The target is a PilZ domain-containing protein from Psychromonas.

Target sequence: MFFAPDDKRSFQRMELELPIEITKGTVAVKGICKDLSSTGMLITFSDTRLHAGDEVHIKLDTSDERFPPLDADATLLRVDEQEIGFSAAVNFITLK

Starting binder sequence: SNYLKEKILEKILIVKDRAGTPTAQILSNKLFYFVKKLFEKYPELSDEELLKKFYSYLEEVKKNDPGFEKIIDELIKELKKN

Predicted structure:
């Protein structure tokens, strides 16, 4: 998907797009953090192996070393199917 | 220039370190990411053009999410120091 260089689109969508890795046991799933608060996250992912109620580990997957590491144990409160992939609300258990 | 971009990003981290609440910490992290993405979008700008684009962007962020007002105001104060 292409984003045209259009300032209207950029400012109408004040969302994060932070690459993350979500781990449940030996299952590692790549995803995107769309919003972040002190208590949780809104994330998207494509893998079908993550379900509501799962306890997971979430790590930031960015190359910028100066961005503070995001490293958390969390619960998937809800997983909603989207047209493409899934959207999930996440509640932090331990935020490191 | 890379120097100017790095200076601005460092000032955002200074504002983050001074943030007194978890919410302010999170908003400072978000601002760091937004500004980093902005600089990646415009790699060839002169320092003057980059500053103009950057300040214009900060105003649009404040318009679209007033929760950023305090963090952005602190950043502008920090940027006016030497």
């Amino acid at each position: 998907m292409f984003f045209a260089p259009d300032d209207k689109r950029s400012f109408q969508r004040m969302e994060l797009e932070l690459p993350i890795e979500i781990t449940k046991g030996t299952v590692a799933v790549k995803g995107i953090c769309k919003d972040l608060s002190s208590t949780g996250m809104l994330i998207t992912f494509s893998d079908t192996r993550l379900h509501a109620g799962d306890e997971v580990h979430i790590k930031l997957d960015t190359s910028d070393e100066r961005f503070p590491p995001l490293d958390a144990d969390a619960t998937l409160l809800r997983v909603d199917e989207q047209e493409i992939g899934f959207s999930a609300a996440v509640n932090f258990i331990t935020l490191k | 220039s890379n120097y100017l971009k790095e200076k601005i990003l460092e000032k955002i981290l200074i504002v983050k370190d001074r943030a007194g609440t978890p919410t302010a910490q999170i908003l400072s992290n978000k601002l760091f990411y937004f500004v980093k993405k902005l600089f990646e979008k415009y790699p060839e700008l002169s320092d003057e053009e980059l500053l103009k684009k950057f300040y214009s962007y900060l105003e649009e962020v404040k318009k679209n999410d007033p929760g950023f007002e305090k963090i952005i105001d602190e950043l502008i104060k920090e940027l006016k120091k030497n």

All structures and binding effects described here are model predictions, not experimental findings.

## Variant 1: E60L and N64Y

E60L and N64Y replace two polar residues in the binder's helix 3. The starting design has no reliable placement on the target, so their contacts are unknown. The pair likely makes a looser binder than this parent sequence and is dropped. The variant cannot be placed either, leaving the loss unexplained.

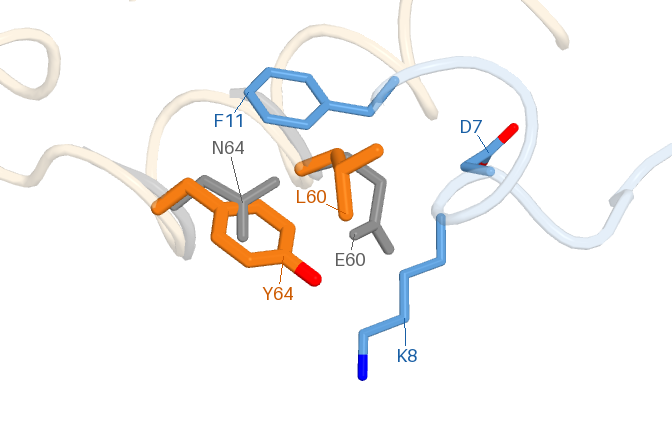
E60L and N64Y near target D7, K8 and F11, with the old binder overlaid on the new pose, old side chains gray, new ones orange and target residues blue. Only one of the repeated predictions is pictured each time, with dashes for its possible hydrogen bonds; some don't hold up in repeat predictions, and the text doesn't count them.

## Variant 2: I26N

I26N swaps a hydrophobic helix 2 residue, its partners unknown, for a polar amide. Predicted binding gets worse, and I26 stays. Losing nonpolar surface may matter, but neither structure is dependable enough to tell.

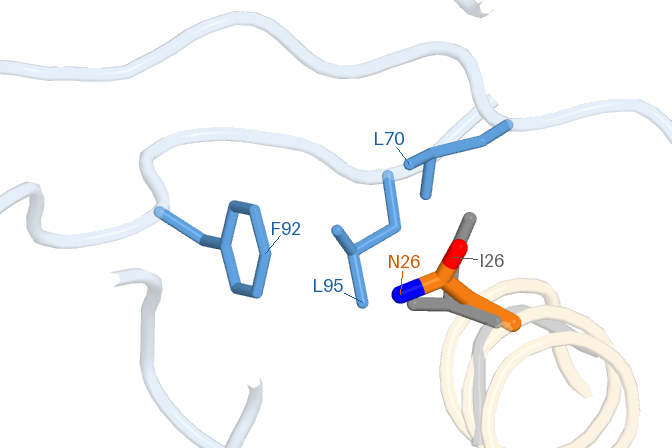
I26N near target L70, F92 and L95, with the old binder overlaid on the new pose.

## Variant 3: Y57F

Y57F removes the hydroxyl from a helix 3 tyrosine with no assignable contacts. Next to the parent sequence, this variant is predicted to bind about equally well. Its placement remains uncertain, and Y57 is retained.

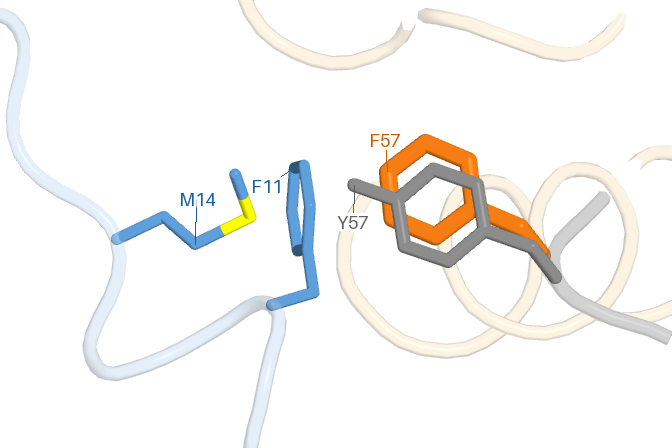
Y57F with target F11 and M14.

## Variant 4: Y33K

Y33K exchanges an aromatic ring in helix 2, its contacts unresolved, for a flexible, positively charged chain. The mutation likely loosens binding and is discarded. No trustworthy contacts emerge, though the ring may supply useful packing.

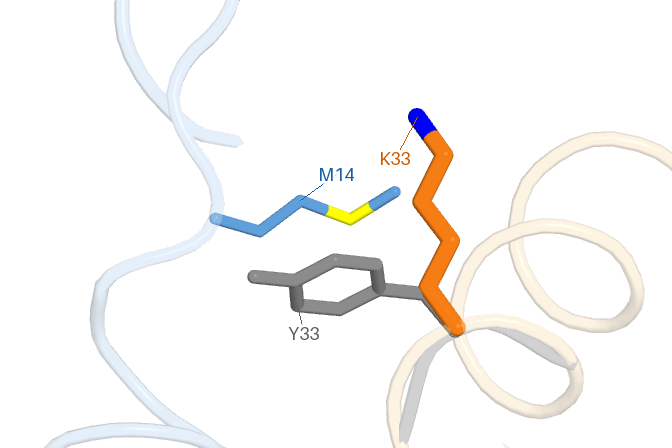
Y33K near target M14, with the old binder overlaid on the new pose.

## Variant 5: Y33F and V61M

Y33F keeps that ring without its hydroxyl, while V61M lengthens a helix 3 side chain. Neither original residue has known partners. Predicted binding stays about where it was, and neither mutation is kept. Placement is still unclear, but comparison with Y33K suggests that the ring matters more than the hydroxyl.

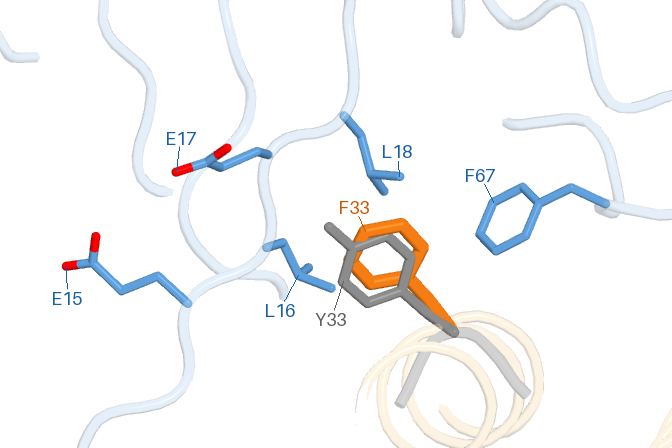
Y33F with target E15, L16, E17, L18 and F67.

## Variant 6: K41L and D65I

K41L in helix 2 and D65I in a loop replace charged residues of undetermined contacts with hydrophobic ones. Next to the parent sequence, the variant is predicted to bind better, and both mutations are carried forward. The binder now has a defined position, with L41 against target M14 and I65 against target S37. Added nonpolar contact may help, but this comparison cannot separate the two mutations.

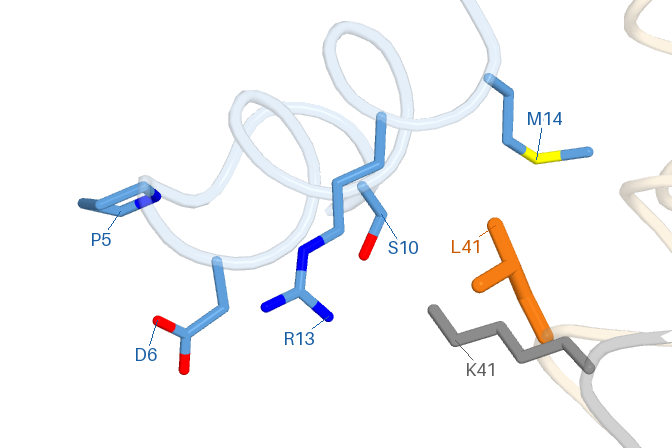
K41L with target P5, D6, S10, R13 and M14.

## Variant 7: F32E

F32E puts a carboxylate in helix 2, where the ring rests against target T62, D64 and F67. It likely makes a far looser binder and is rejected. The complex loses its defined arrangement, plausibly because glutamate gives up aromatic packing and brings a like charge near target D64.

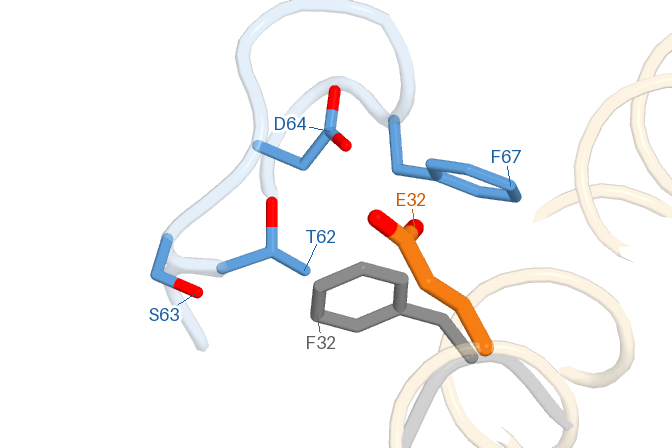
F32E overlaid on the parent's pose, with target T62, S63, D64 and F67.

## Variant 8: K30M

K30M removes a helix 2 amine that forms a salt bridge with target D35 and a hydrogen bond to the backbone of target L36. Predicted binding gets much worse, so K30 stays. The variant has no reliable placement. Methionine has similar reach but can make neither interaction, which points to the charged tip as the important part.

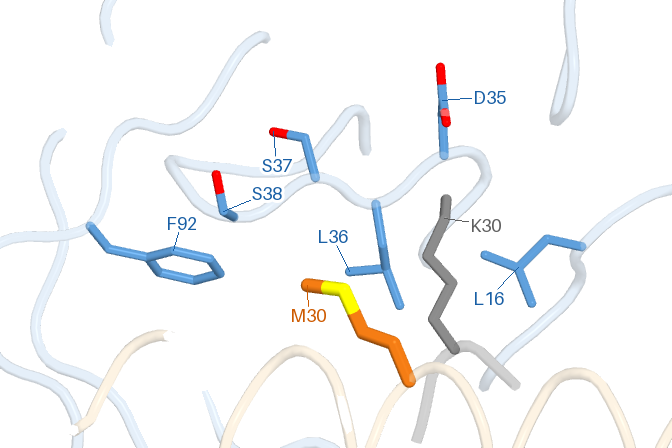
K30M with target residues including D35, L36 and S37.

## Variant 9: K37M

K37M alters a helix 2 lysine that only grazes target R13 and M14. Next to the parent sequence, the variant is expected to bind far worse, and it is dropped. It can no longer be positioned with confidence, a loss that such light contacts do not explain.

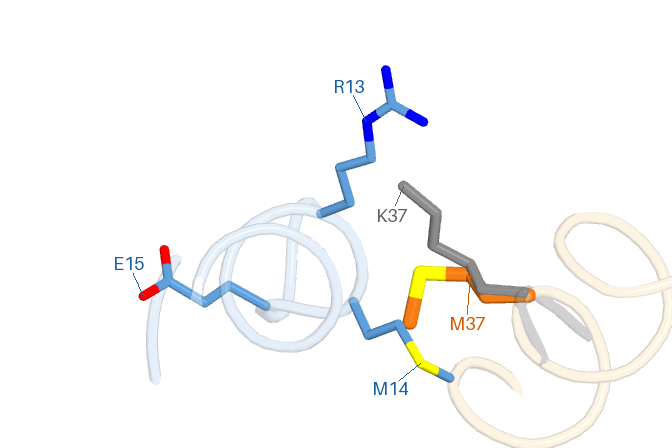
K37M overlaid on the parent's pose, with target R13, M14 and E15.

## Variant 10: E10L

E10L replaces a helix 1 glutamate that has no lasting contact with the target. The binder is likely neither tighter nor looser, and E10 stays. Leucine finds no consistent partner either, but the binder shifts. Its Q25, I26 and S28 gain contacts with target P69, S37 and P68, respectively, while its L9 and I12 leave target F67 and its L13 leaves target R66. These changes may roughly cancel.

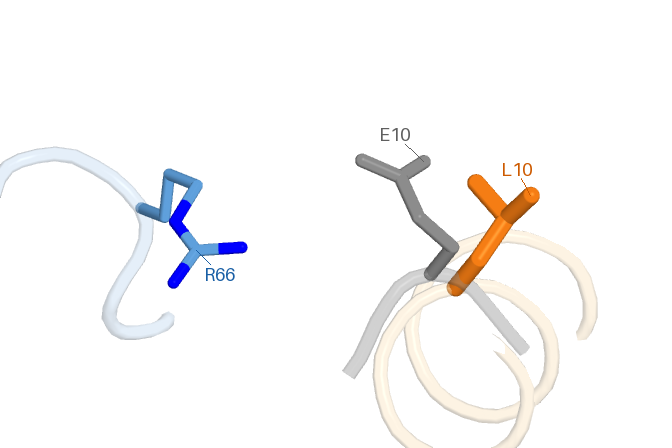
E10L with target R66.

## Variant 11: N29V

N29V replaces a helix 2 amide lying against target T62 with a small, branched hydrophobic group. Predicted binding gets better, and the mutation joins the parent sequence. V29 keeps that contact and adds target L36 and L70, and binder Q25 also reaches target L70. Valine probably suits this leucine-lined patch better than a polar amide does.

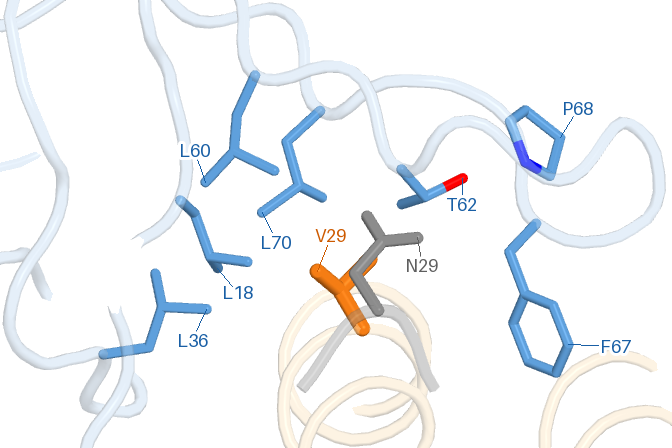
N29V with target residues including L36, T62 and L70.

## Variant 12: F32E

F32E is now made in the parent sequence containing V29, where the ring still meets target T62, D64 and F67. The variant is predicted to bind worse, so F32 remains. The binder adopts a different pose, with E32 just brushing target S38. Both tests suggest that the original site favors a ring over an acid.

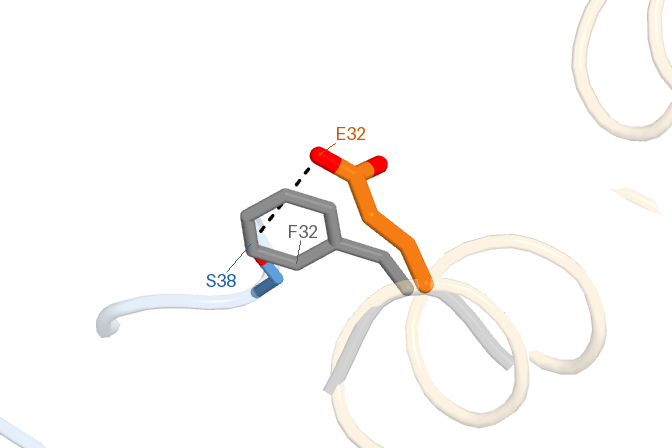
F32E near target S38, with the old binder overlaid on the new pose.

## Variant 13: F34Y

F34Y adds a hydroxyl to a helix 2 ring nestled against target F11 and M14. It likely makes a much looser binder and is discarded. No dependable placement remains, perhaps because this nonpolar site offers the hydroxyl neither room nor a hydrogen-bonding partner.

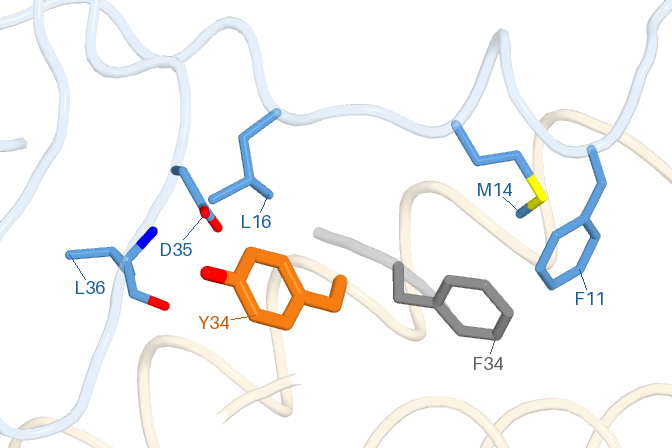
F34Y overlaid on the parent's pose, with target residues including F11, M14 and L16.

## Variant 14: I65D

I65D restores the original aspartate in the loop, where isoleucine touches target S37. Predicted binding improves, and the reversal is kept. D65 forms hydrogen bonds with the backbone and side chain of target S38, while binder I26 loses its packing and binder P66 its backbone hydrogen bond there. The new bonds probably outweigh those losses. In hindsight, K41L may account for the gain in variant 6, although V29 has since changed the context.

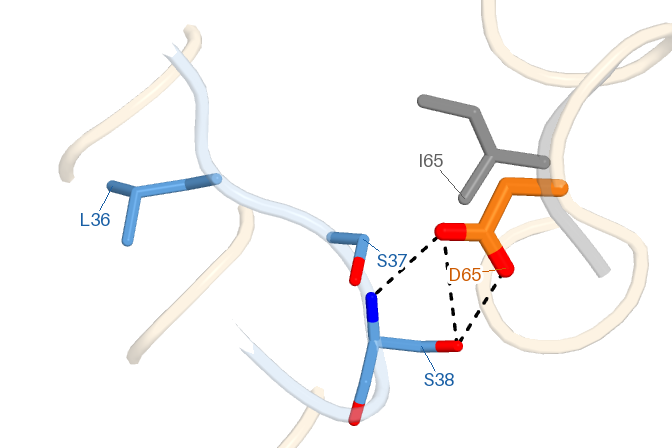
I65D with target L36, S37 and S38.

## Variant 15: F68L

F68L shrinks a helix 4 residue that lies against target S37 and S38. Next to the parent sequence, the variant is predicted to bind worse and is dropped. L68 keeps only target S38. Binder I26 regains that same serine, but binder V29 loses target L70. The larger ring may help seat the binder as a whole.

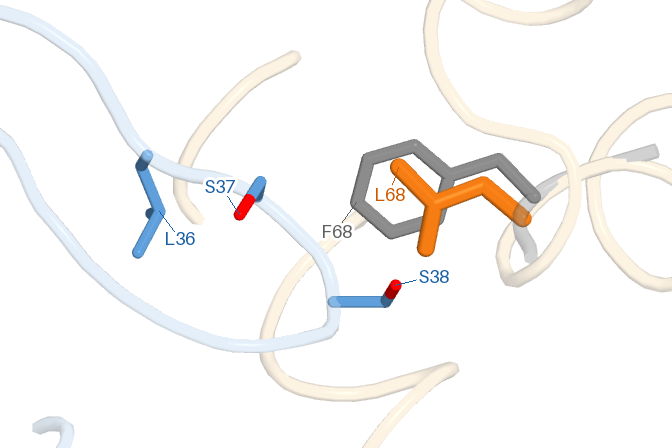
F68L with target L36, S37 and S38.

## Variant 16: K36Y and D65H

K36Y replaces a helix 2 lysine hydrogen-bonded to target S63, and D65H replaces the loop aspartate bonded to target S38. Together they likely make a far looser binder, and neither is kept. Placement becomes uncertain. Disrupted hydrogen bonds are a plausible cause, but neither mutation can be blamed individually.

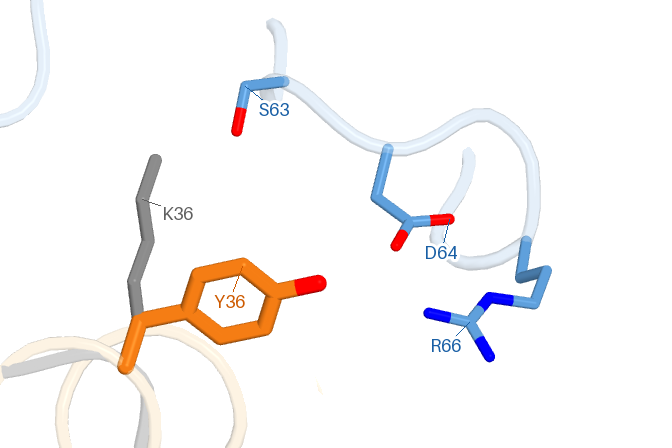
K36Y overlaid on the parent's pose, with target S63, D64 and R66.

## What the target favors

The best design is variant 14, which differs from the start by N29V and K41L. It is predicted to bind far better, with a confidently modelled interface.

Final binder sequence: SNYLKEKILEKILIVKDRAGTPTAQILSVKLFYFVKKLFELYPELSDEELLKKFYSYLEEVKKNDPGFEKIIDELIKELKKN

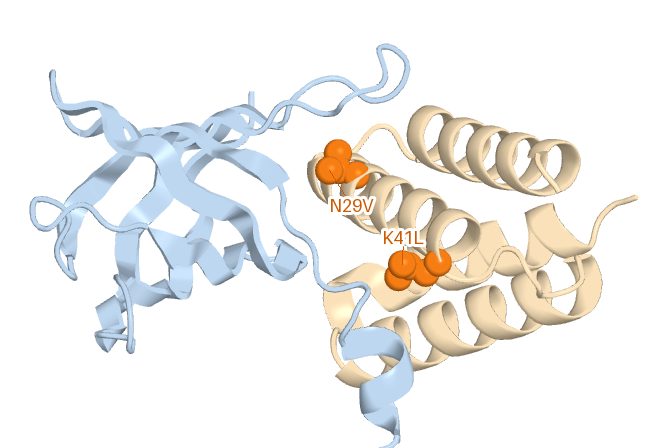
The final complex, with the target pale blue, the binder pale orange and the N29V and K41L side chains as orange spheres.

The predictions favor an interface built on binder helix 2. It needs a compact hydrophobic residue at 29 for target L36, T62 and L70, and a nonpolar one at 26 for target L36, F92 and L95. Phenylalanine is favored at 32, against target F67, and at 34, against target F11 and M14. An aromatic ring at 33 covers target L16 through L18, and leucine appears useful at 41, finally beside target R13.

The favored polar anchors are binder K30 for target D35 and binder D65 for target S38, probably joined by binder K36 for target S63. Binder F68 supports the contact with target S37 and S38, while helix 1 meets target R66 and F67 through positions not tested here.

The predictions argue against an acid at binder position 32, asparagine at 26, lysine at 33, a hydroxyl at 34 and the smaller leucine at 68. They also disfavor methionine in place of K30 or K37, even though the latter lysine appears only lightly engaged.